Side-chain changes in a nanobody modelled against a DUF305 domain-containing protein

The surface covered by the binder was a largely helical patch on a DUF305 domain-containing protein from Actinomycetes. One helix presented acidic side chains among small and aliphatic ones, and a second, with the loop following it, added a mostly polar flank. Nothing was assayed, and all structures and effects on binding described here were computed predictions.

Target sequence: MSTTFTVRRALSAGIAAFAALSIAACSDSGDEGGHDMDSMDSESESTEADFNDADVTFLQMMIPHHEQAVDMAELAQAQGADPEVIDLAGQIAAAQQPEIDEMTGLLEAWGEPTEMEGHEGMDMGGMATEEQMSELQAAQGVDFDKLFVELMIAHHEGAVTMAEEHHAEGQNADASVIADAVIETQTAEIATLQEIQARL

Starting binder, a 117-residue nanobody (VHH): QVQLVESGGGLVQAGDSLRLSCAASGRTDDIAVMGWFRQAPGKERERVASILLRRDFPDYADSVKGRFTISRDNAKRTLYLQMNTLKPEDTAVYYCAAYVRNSRWYWGQGTQVTVSS

Co-folded model of the target and the binder:
């Protein structure tokens, strides 16, 4: 009884044609109504070349910037005294975690590192220092609220500045959407934080 | 819901060490902060040490810095407090606590630590 196990594997030869670079895109978008040639939905791979160093730097720097905001917001939910501080912190964490995931996903799709080792000791706009994070974690009550609001305003201003710089220098459409969302959302949150700060 | 059970308390002499343990069970996935608090007779409960779980970032009350160490075992969902160079003023009921994200603090029942001089 000599039974040879034979594995037959059908190669998935689903080859998407890739003359997508071809001028075809130019002439087809020209209205001749041949829009179905734009239906190469596997073109996510072809759009990966449509990013530059400014796009990569923006995402690599904004990810740790966002991660610290989530850390501060989690502390505020645990240790804050002011109901508006606690509620806003919850909103900040809920908004920024999905953006971290999206930025990470873009870098991965581009084959770029999701962490950049060259940023140790860099003054990343508005980031709280390790000493400030320790002070925040140790604070309680109104003292927590005052420190949180102060640090988060500076932190948000840094994010807005970084996103504005990306708007000037980046070219990737998906990164630009993230930068626009950062500017819009965090500018509104700065206004709310400043209103809270004025009454603490 | 989260349940916290402390152990490791007892009666010791000044200068001795103790290690407290806190076993966490239930819905532990959303815990953001864990810590140790203590309450001496006739005093208000005070924070001893805490840790932000997302960053493994510990902090300590000034009165215990350099003597106490907070740590955790993620696989066992257990929080520890190593208490070295114990003093009579460390005598208290020690509570484990966990803050669940977007919810509230959960507390253990406490374990007594008594330091004789």
């Amino acid at each position: 009884m000599s039974t040879t196990f034979t594995v037959r594997r059908a190669l998935s030869a689903g080859i998407a044609a890739f003359a997508a670079l071809s001028i075809a895109a130019c002439s087809d978008s020209g209205d001749e109504g041949g829009h179905d040639m734009d239906s190469m939905d596997s073109e996510s791979e072809s759009t990966e070349a449509d990013f530059n160093d400014a796009d990569v730097t923006f995402l690599q720097m904004m990810i740790p910037h966002h991660e610290q905001a989530v850390d501060m917001a989690e502390l505020a939910q645990a240790q804050g005294a002011d109901p508006e501080v606690i509620d806003l912190a919850g909103q900040i964490a809920a908004a920024q975690q999905p953006e971290i995931d999206e930025m990470t996903g873009l870098l991965e799709a581009w084959g770029e590192p999701t962490e950049m080792e060259g940023h140790e000791g860099m003054d990343m706009g508005g980031m709280a220092t390790e000493e400030q994070m320790s002070e925040l974690q140790a604070a309680q009550g109104v003292d927590f609220d005052k420190l949180f609001v102060e640090l988060m305003i500076a932190h948000h201003e840094g994010a807005v500045t970084m996103a504005e710089e990306h708007h000037a220098e980046g070219q990737n459409a998906d990164a630009s959407v993230i930068a626009d969302a950062v500017i819009e959302t965090q500018t509104a949150e700065i206004a709310t934080l400043q209103e809270i700060q004025a009454r603490l | 819901q989260v349940q916290l059970v402390e152990s490791g308390g007892g009666l010791v002499q000044a200068g001795d060490s103790l290690r407290l343990s806190c076993a966490a069970s239930g819905r532990t996935d959303d815990i953001a902060v864990m810590g140790w608090f203590r309450q001496a007779p006739g005093k208000e409960r005070e924070r001893v040490a805490s840790i932000l779980l997302r960053r493994d970032f510990p902090d300590y009350a000034d009165s215990v810095k350099g003597r106490f160490t907070i740590s955790r075992d993620n696989a066992k969902r257990t929080l520890y407090l190593q208490m070295n160079t114990l003093k009579p003023e460390d005598t208290a009921v020690y509570y484990c606590a966990a803050y669940v994200r977007n919810s509230r603090w959960y507390w253990g029942q406490g374990t007594q630590v008594t330091v004789s001089s």

Residues were numbered sequentially along each chain, without an antibody numbering scheme. In the starting model, the binder's CDR1 and CDR3 lay along the target helix between Glu74 and Ala78, while CDR2 reached from target Glu67 across to Ala138. A script made each candidate from the best design so far, called the parent, and the two were then compared.

The first candidate combined A32Y and V33Y in CDR1, where binder Ala32 had rested against target Glu74 and binder Val33 against target Ala78. Predicted affinity following these changes turned out far lower. The complex could not be modelled reliably, so no new contacts could be assigned. Two aromatic rings probably needed more room than this close approach to the helix offered, although either one might have been responsible. The starting design remained the parent.

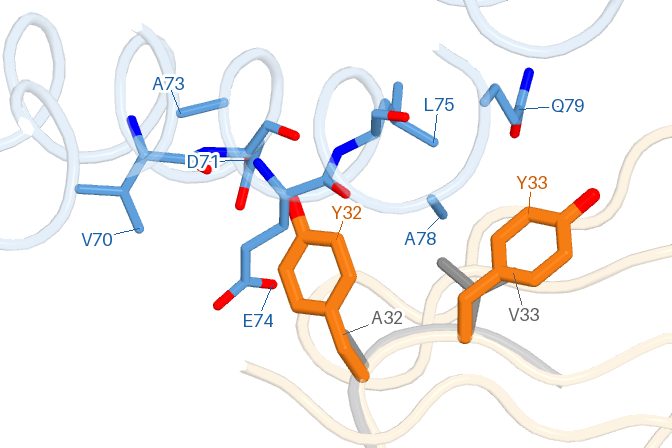
A32Y and V33Y laid onto the parent's pose near target Glu74 and Ala78, with old side chains in gray, new ones in orange and target residues in blue. Each close-up shows one of several predicted models, with close polar atoms joined by dashes; only those that persist from model to model count as bonds in the text.

The next candidate carried S50R and F57Y in CDR2. Binder Ser50 had hydrogen-bonded to target Gln137, and binder Phe57 had lain against target Ser134 while making a backbone hydrogen bond to Gln137. When the pair was introduced into the parent, modelled binding improved. The new Arg50 reached target Gln79 and bonded to the backbone of Gln137, Tyr57 kept the phenylalanine's contacts, and binder Trp105 gained contact with target Ala78. The long arginine may have helped by spanning the two target segments, but its effect was not separated from the tyrosine's. This candidate became the parent.

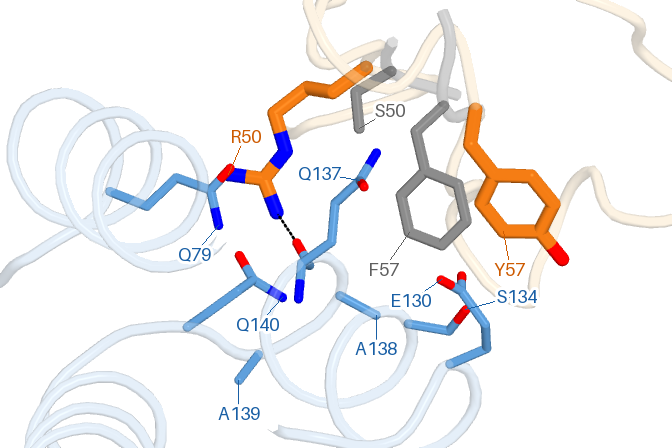
S50R and F57Y with target Gln79, Ser134 and Gln137.

R55W, Y57R and P58L were then applied together. In the parent, binder Arg55 had lain against target Asp71 and formed a salt bridge with Glu130, binder Tyr57 had contacted target Ser134 and Gln137, and binder Pro58 had only grazed Gln137. With these changes, predicted binding was weakened. The nanobody adopted a different pose, with Trp55 against target Leu75 and Gln137, Arg57 against target Gln79 and bonded to the Gln137 backbone, and Leu58 making a backbone hydrogen bond to target Gln140. These contacts apparently did not make up for the salt bridge and the original fit. None of the changes was kept.

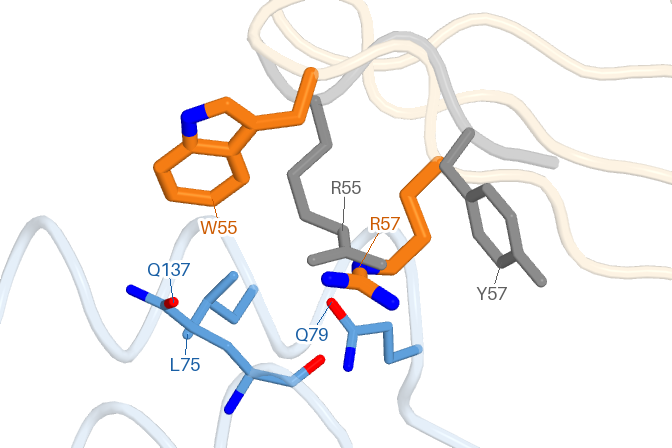
Y57R and R55W with target Leu75, Gln79 and Gln137, the old binder laid onto the new pose.

Y57Q alone replaced the binder ring that lay against target Ser134, at the position that made a backbone hydrogen bond to Gln137. With Y57Q applied, binding was presumably much reduced, and the model settled on no dependable arrangement. Glutamine could in principle have made the same backbone bond, so the loss suggested that the ring itself mattered, perhaps as a broad, rigid surface against the helix. Tyr57 was retained.

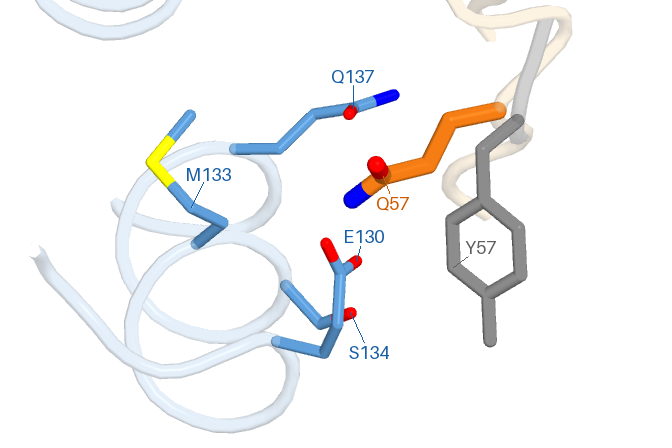
Y57Q laid onto the parent's pose beside target Met133, Ser134 and Gln137.

Another candidate paired R54H with P58L. Binder Arg54 had formed salt bridges with target Glu67 and Asp71, bonded to the Glu67 backbone and lain across Val70 and Glu74, whereas binder Pro58 had scarcely met target Gln137. The resulting binder was predicted to bind far less readily. Its placement was too uncertain to give contacts. Histidine, being shorter and mostly neutral, was an unlikely substitute for arginine among these carboxylates, though Leu58 may also have contributed. The parent was unchanged.

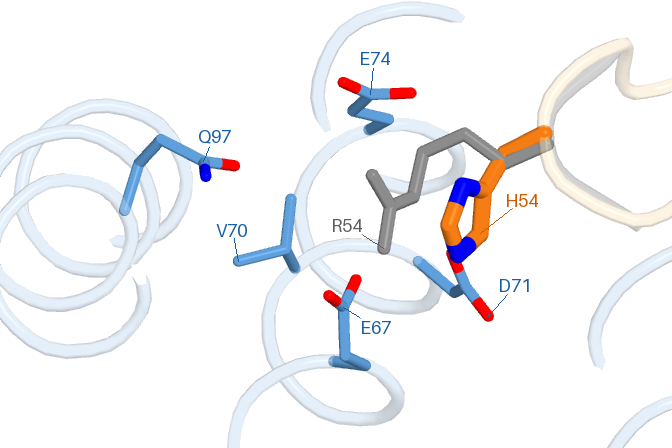
R54H laid onto the parent's pose near target Glu67, Asp71 and Glu74.

Y99F removed a hydroxyl from CDR3, where binder Tyr99 had lain against target Gln77 and Ala78. The affinity predicted for this candidate was improved. Phe99 touched the same residues, so the contacts did not explain the gain. The hydrogen bond from Tyr99 to the target Gln77 backbone in the starting model was already absent in the parent, and shedding a hydroxyl with no target partner may have lowered the cost of burying the ring. Y99F was carried forward.

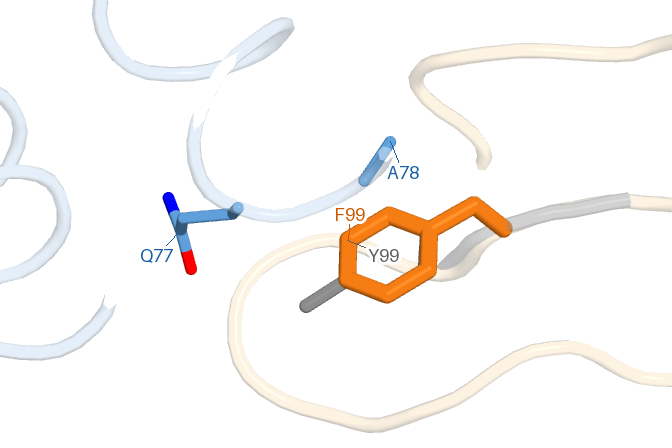
Y99F with target Gln77 and Ala78.

V33L lengthened the binder side chain resting on target Ala78. Computed affinity following the change turned out lower. Leu33 kept that contact and also reached target Leu75, so a wider hydrophobic contact brought no benefit. As with the earlier candidate containing Tyr33, the result suggested limited room here, where compact valine may have fitted with less strain. Val33 stayed.

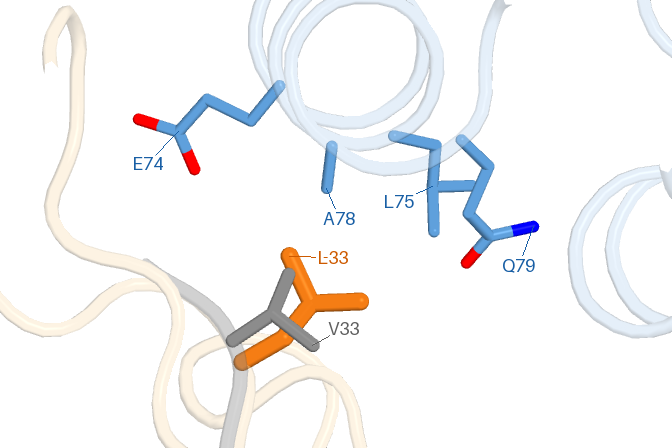
V33L with target Leu75 and Ala78.

L52R placed a charge at the binder position where leucine had lain against target Asp71 and Leu75. When it was introduced into the parent, predicted binding declined sharply. No credible bound structure emerged. Despite the nearby aspartate, this site probably called for a modestly sized nonpolar group to cover target Leu75, which a long, charged side chain would do poorly. The change was discarded.

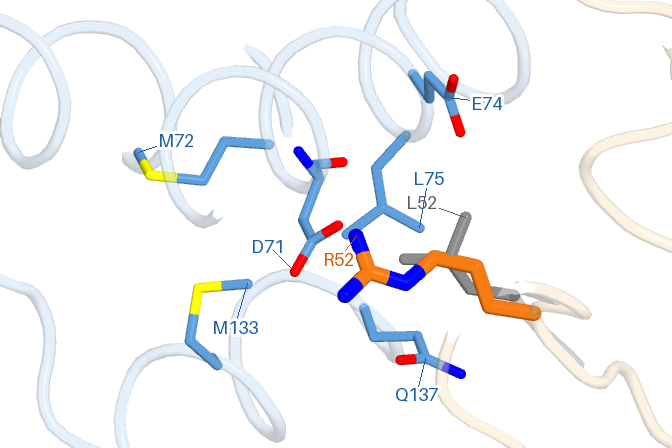
L52R laid onto the parent's pose among target Asp71, Leu75, Met133 and Gln137.

R54G removed the side chain of binder Arg54, which had formed a salt bridge with target Asp71, bonded to the Glu67 backbone and lain against Val70, Asp71 and Glu74. In the model, binding was greatly weakened. Gly54 merely brushed target Asp71, and binder Arg55 lost a hydrogen bond to target Gln137. This single change isolated the importance of Arg54, which most likely supplied both a countercharge and a long surface against the acidic helix. Glycine may also have loosened the loop. The arginine was kept.

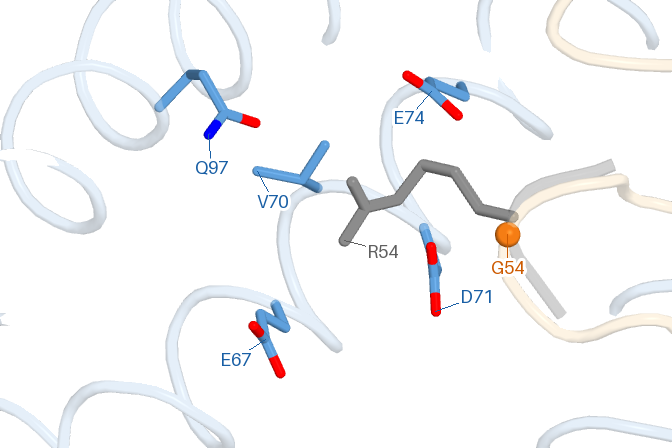
R54G with target Glu67, Val70, Asp71 and Glu74.

The following candidate combined R50S and Y57F, both reversions to the starting residues, with P58T. Binder Arg50 had touched target Gln79 and bonded to the Gln137 backbone, binder Tyr57 had made a backbone hydrogen bond to Gln137, and binder Pro58 had been at the margin of that same residue. With these changes applied, predicted binding was greatly enhanced.

The restored Ser50 hydrogen-bonded to target Gln137, and Phe57 kept the backbone bond while lying against target Met133. Thr58 itself hardly touched the target. Elsewhere, the binder's framework Arg47 gained hydrogen bonds to the backbone of target Gln137 and Ala138, and binder Arg54 gained one to target Gln97, while binder Arg55 gave up its contacts with target Glu130, Met133 and Gln137. Replacing the rigid proline may have let this part of the nanobody settle differently, although no candidate tested P58T alone. This became the parent.

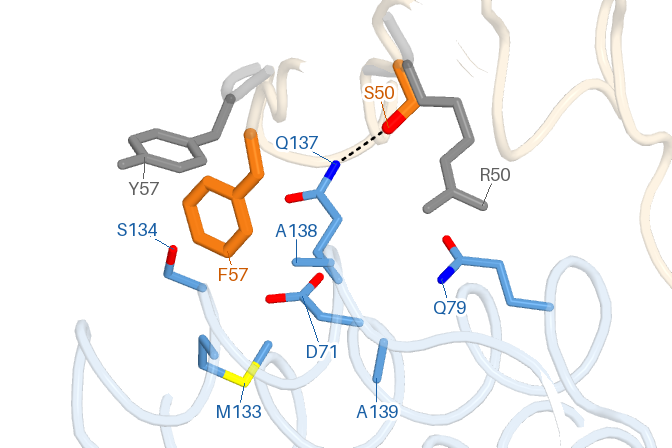
R50S and Y57F with target Gln79, Met133, Gln137 and Ala138.

R55I, F99Y and W105F were next made together. Binder Arg55 had lain against target Asp71 in a salt bridge, binder Phe99 had covered target Gln77 and Ala78, and binder Trp105 had rested on Ala78 and bonded to its backbone. This binder was expected to bind far less readily. It could not be placed on the target with any certainty. Isoleucine could not form the salt bridge, phenylalanine lacked tryptophan's hydrogen-bond donor, and Tyr99 undid an earlier gain, so any of them could have contributed. The parent stood.

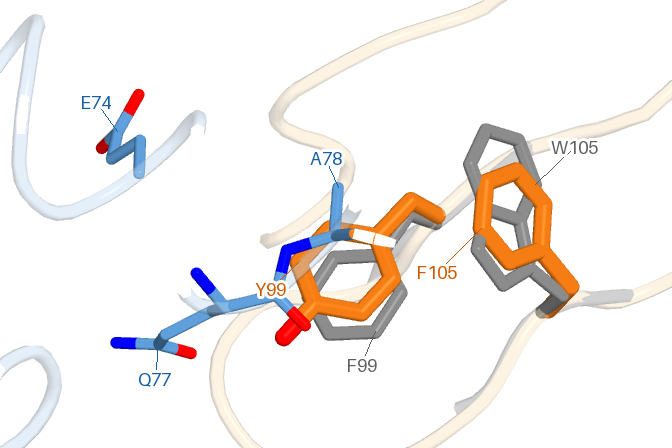
W105F and F99Y laid onto the parent's pose near target Glu74, Gln77 and Ala78.

D56S, T58P and F99Y formed another candidate. Binder Asp56 had made no persistent target contact, Thr58 had only skimmed target Gln137, and Phe99 had lain against target Gln77 and Ala78. Predicted affinity was severely compromised. The pose shifted, Ser56 stayed clear of the target and Pro58 remained marginal. Tyr99 kept the ring contacts and bonded to the target Gln77 backbone, but the bonds from binder Arg47 to target Gln137 and Ala138, and from binder Arg54 to target Gln97, disappeared. Those bonds had arrived with Thr58 and left with it, consistent with an indirect role for that position, though the other changes prevented a firm assignment. The candidate was set aside.

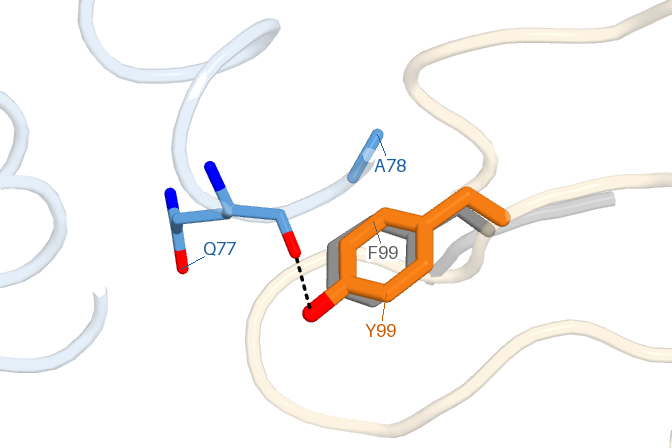
F99Y with target Gln77 and Ala78.

L52F was combined with T58V. Binder Leu52 had lain against target Asp71 and Leu75, and binder Thr58 had made only slight contact with target Gln137. Modelled affinity following the pair turned out far lower. Phe52 kept the leucine's contacts and added target Glu74, while Val58 stayed peripheral. Binder Arg54 gained a salt bridge with Glu74 but lost target Val70 and Gln97, and binder Ala32 lost its contact with Glu74. The larger ring may have displaced its neighbours, although loss of the threonine hydroxyl could also have mattered. Neither change was kept.

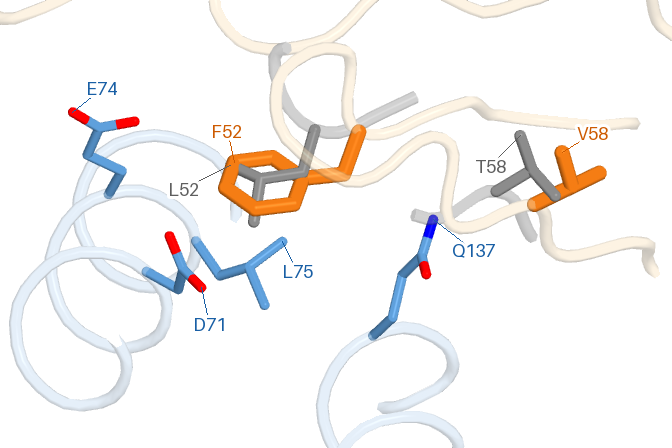
L52F and T58V with target Asp71, Glu74, Leu75 and Gln137.

A further candidate carried R54A, F99L and N102A. Binder Arg54 had engaged target Val70, Asp71, Glu74 and Gln97, binder Phe99 had covered target Gln77 and Ala78, and binder Asn102 had hydrogen-bonded to Gln77 through both backbone and side chain. When these changes were introduced, predicted binding declined steeply. No trustworthy complex was obtained. Given the result with glycine, losing Arg54 was a plausible sufficient cause, leaving the costs of the CDR3 changes unknown. The parent was retained.

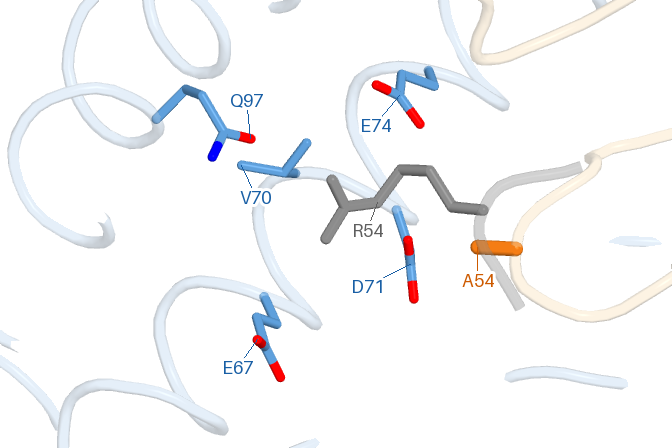
R54A with target Val70, Asp71, Glu74 and Gln97.

R55I and F99Y were also made with N102G. In the parent, binder Arg55 had paired with target Asp71, Phe99 had lain against target Gln77 and Ala78, and Asn102 had hydrogen-bonded to Gln77. Computed binding was strongly weakened, and the nanobody's position remained unresolved. Both candidates containing R55I and F99Y behaved this way, and because Tyr99 had allowed a bound pose in other designs, suspicion fell on the lost arginine. Glycine would also have removed the asparagine's amide and made CDR3 more flexible. These changes were not adopted.

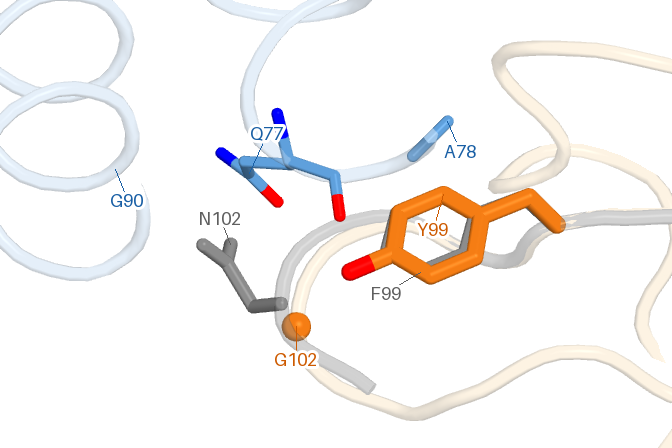
F99Y and N102G laid onto the parent's pose near target Gln77 and Ala78.

The best design overall was the one produced by R50S, Y57F and P58T. It differed from the start only by P58T and Y99F, was predicted to bind far better, and had a confidently modelled interface.

Final sequence: QVQLVESGGGLVQAGDSLRLSCAASGRTDDIAVMGWFRQAPGKERERVASILLRRDFTDYADSVKGRFTISRDNAKRTLYLQMNTLKPEDTAVYYCAAFVRNSRWYWGQGTQVTVSS

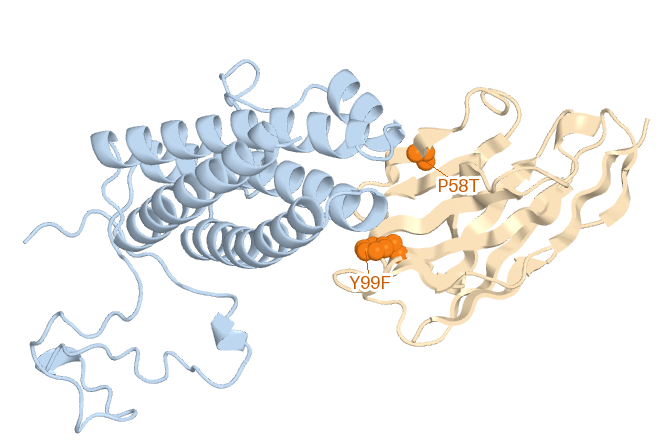
The final complex, with the target in pale blue, the binder in pale orange and side chains differing from the start as orange spheres.

Taken together, the predictions favored a binder that met the acidic helix with arginines: Arg54 and Arg55 at target Asp71, and Arg101, which was never varied, at target Glu74. The evidence was most direct for Arg54. Close to that helix, they favored small or moderate nonpolar side chains, with binder Ala32 at target Glu74, Val33 at Ala78 and Leu52 at Leu75. Around target Gln77 and Ala78, they preferred phenylalanine to tyrosine at binder position 99, alongside hydrogen bonds from binder Asn102 and Trp105.

On the flank from target Met133 to Ala138, the predictions favored an aromatic ring at binder position 57, with the best design combining Phe57, Ser50 and Thr58, and adding contacts from binder Arg47 and Asp59. They disfavored removing the CDR2 arginines, enlarging binder positions 32, 33 or 52, placing a charge at 52 and replacing the ring at 57 with a flexible polar chain. Several of these preferences rested on combined changes, and an added contact was not in itself a sign of stronger predicted binding.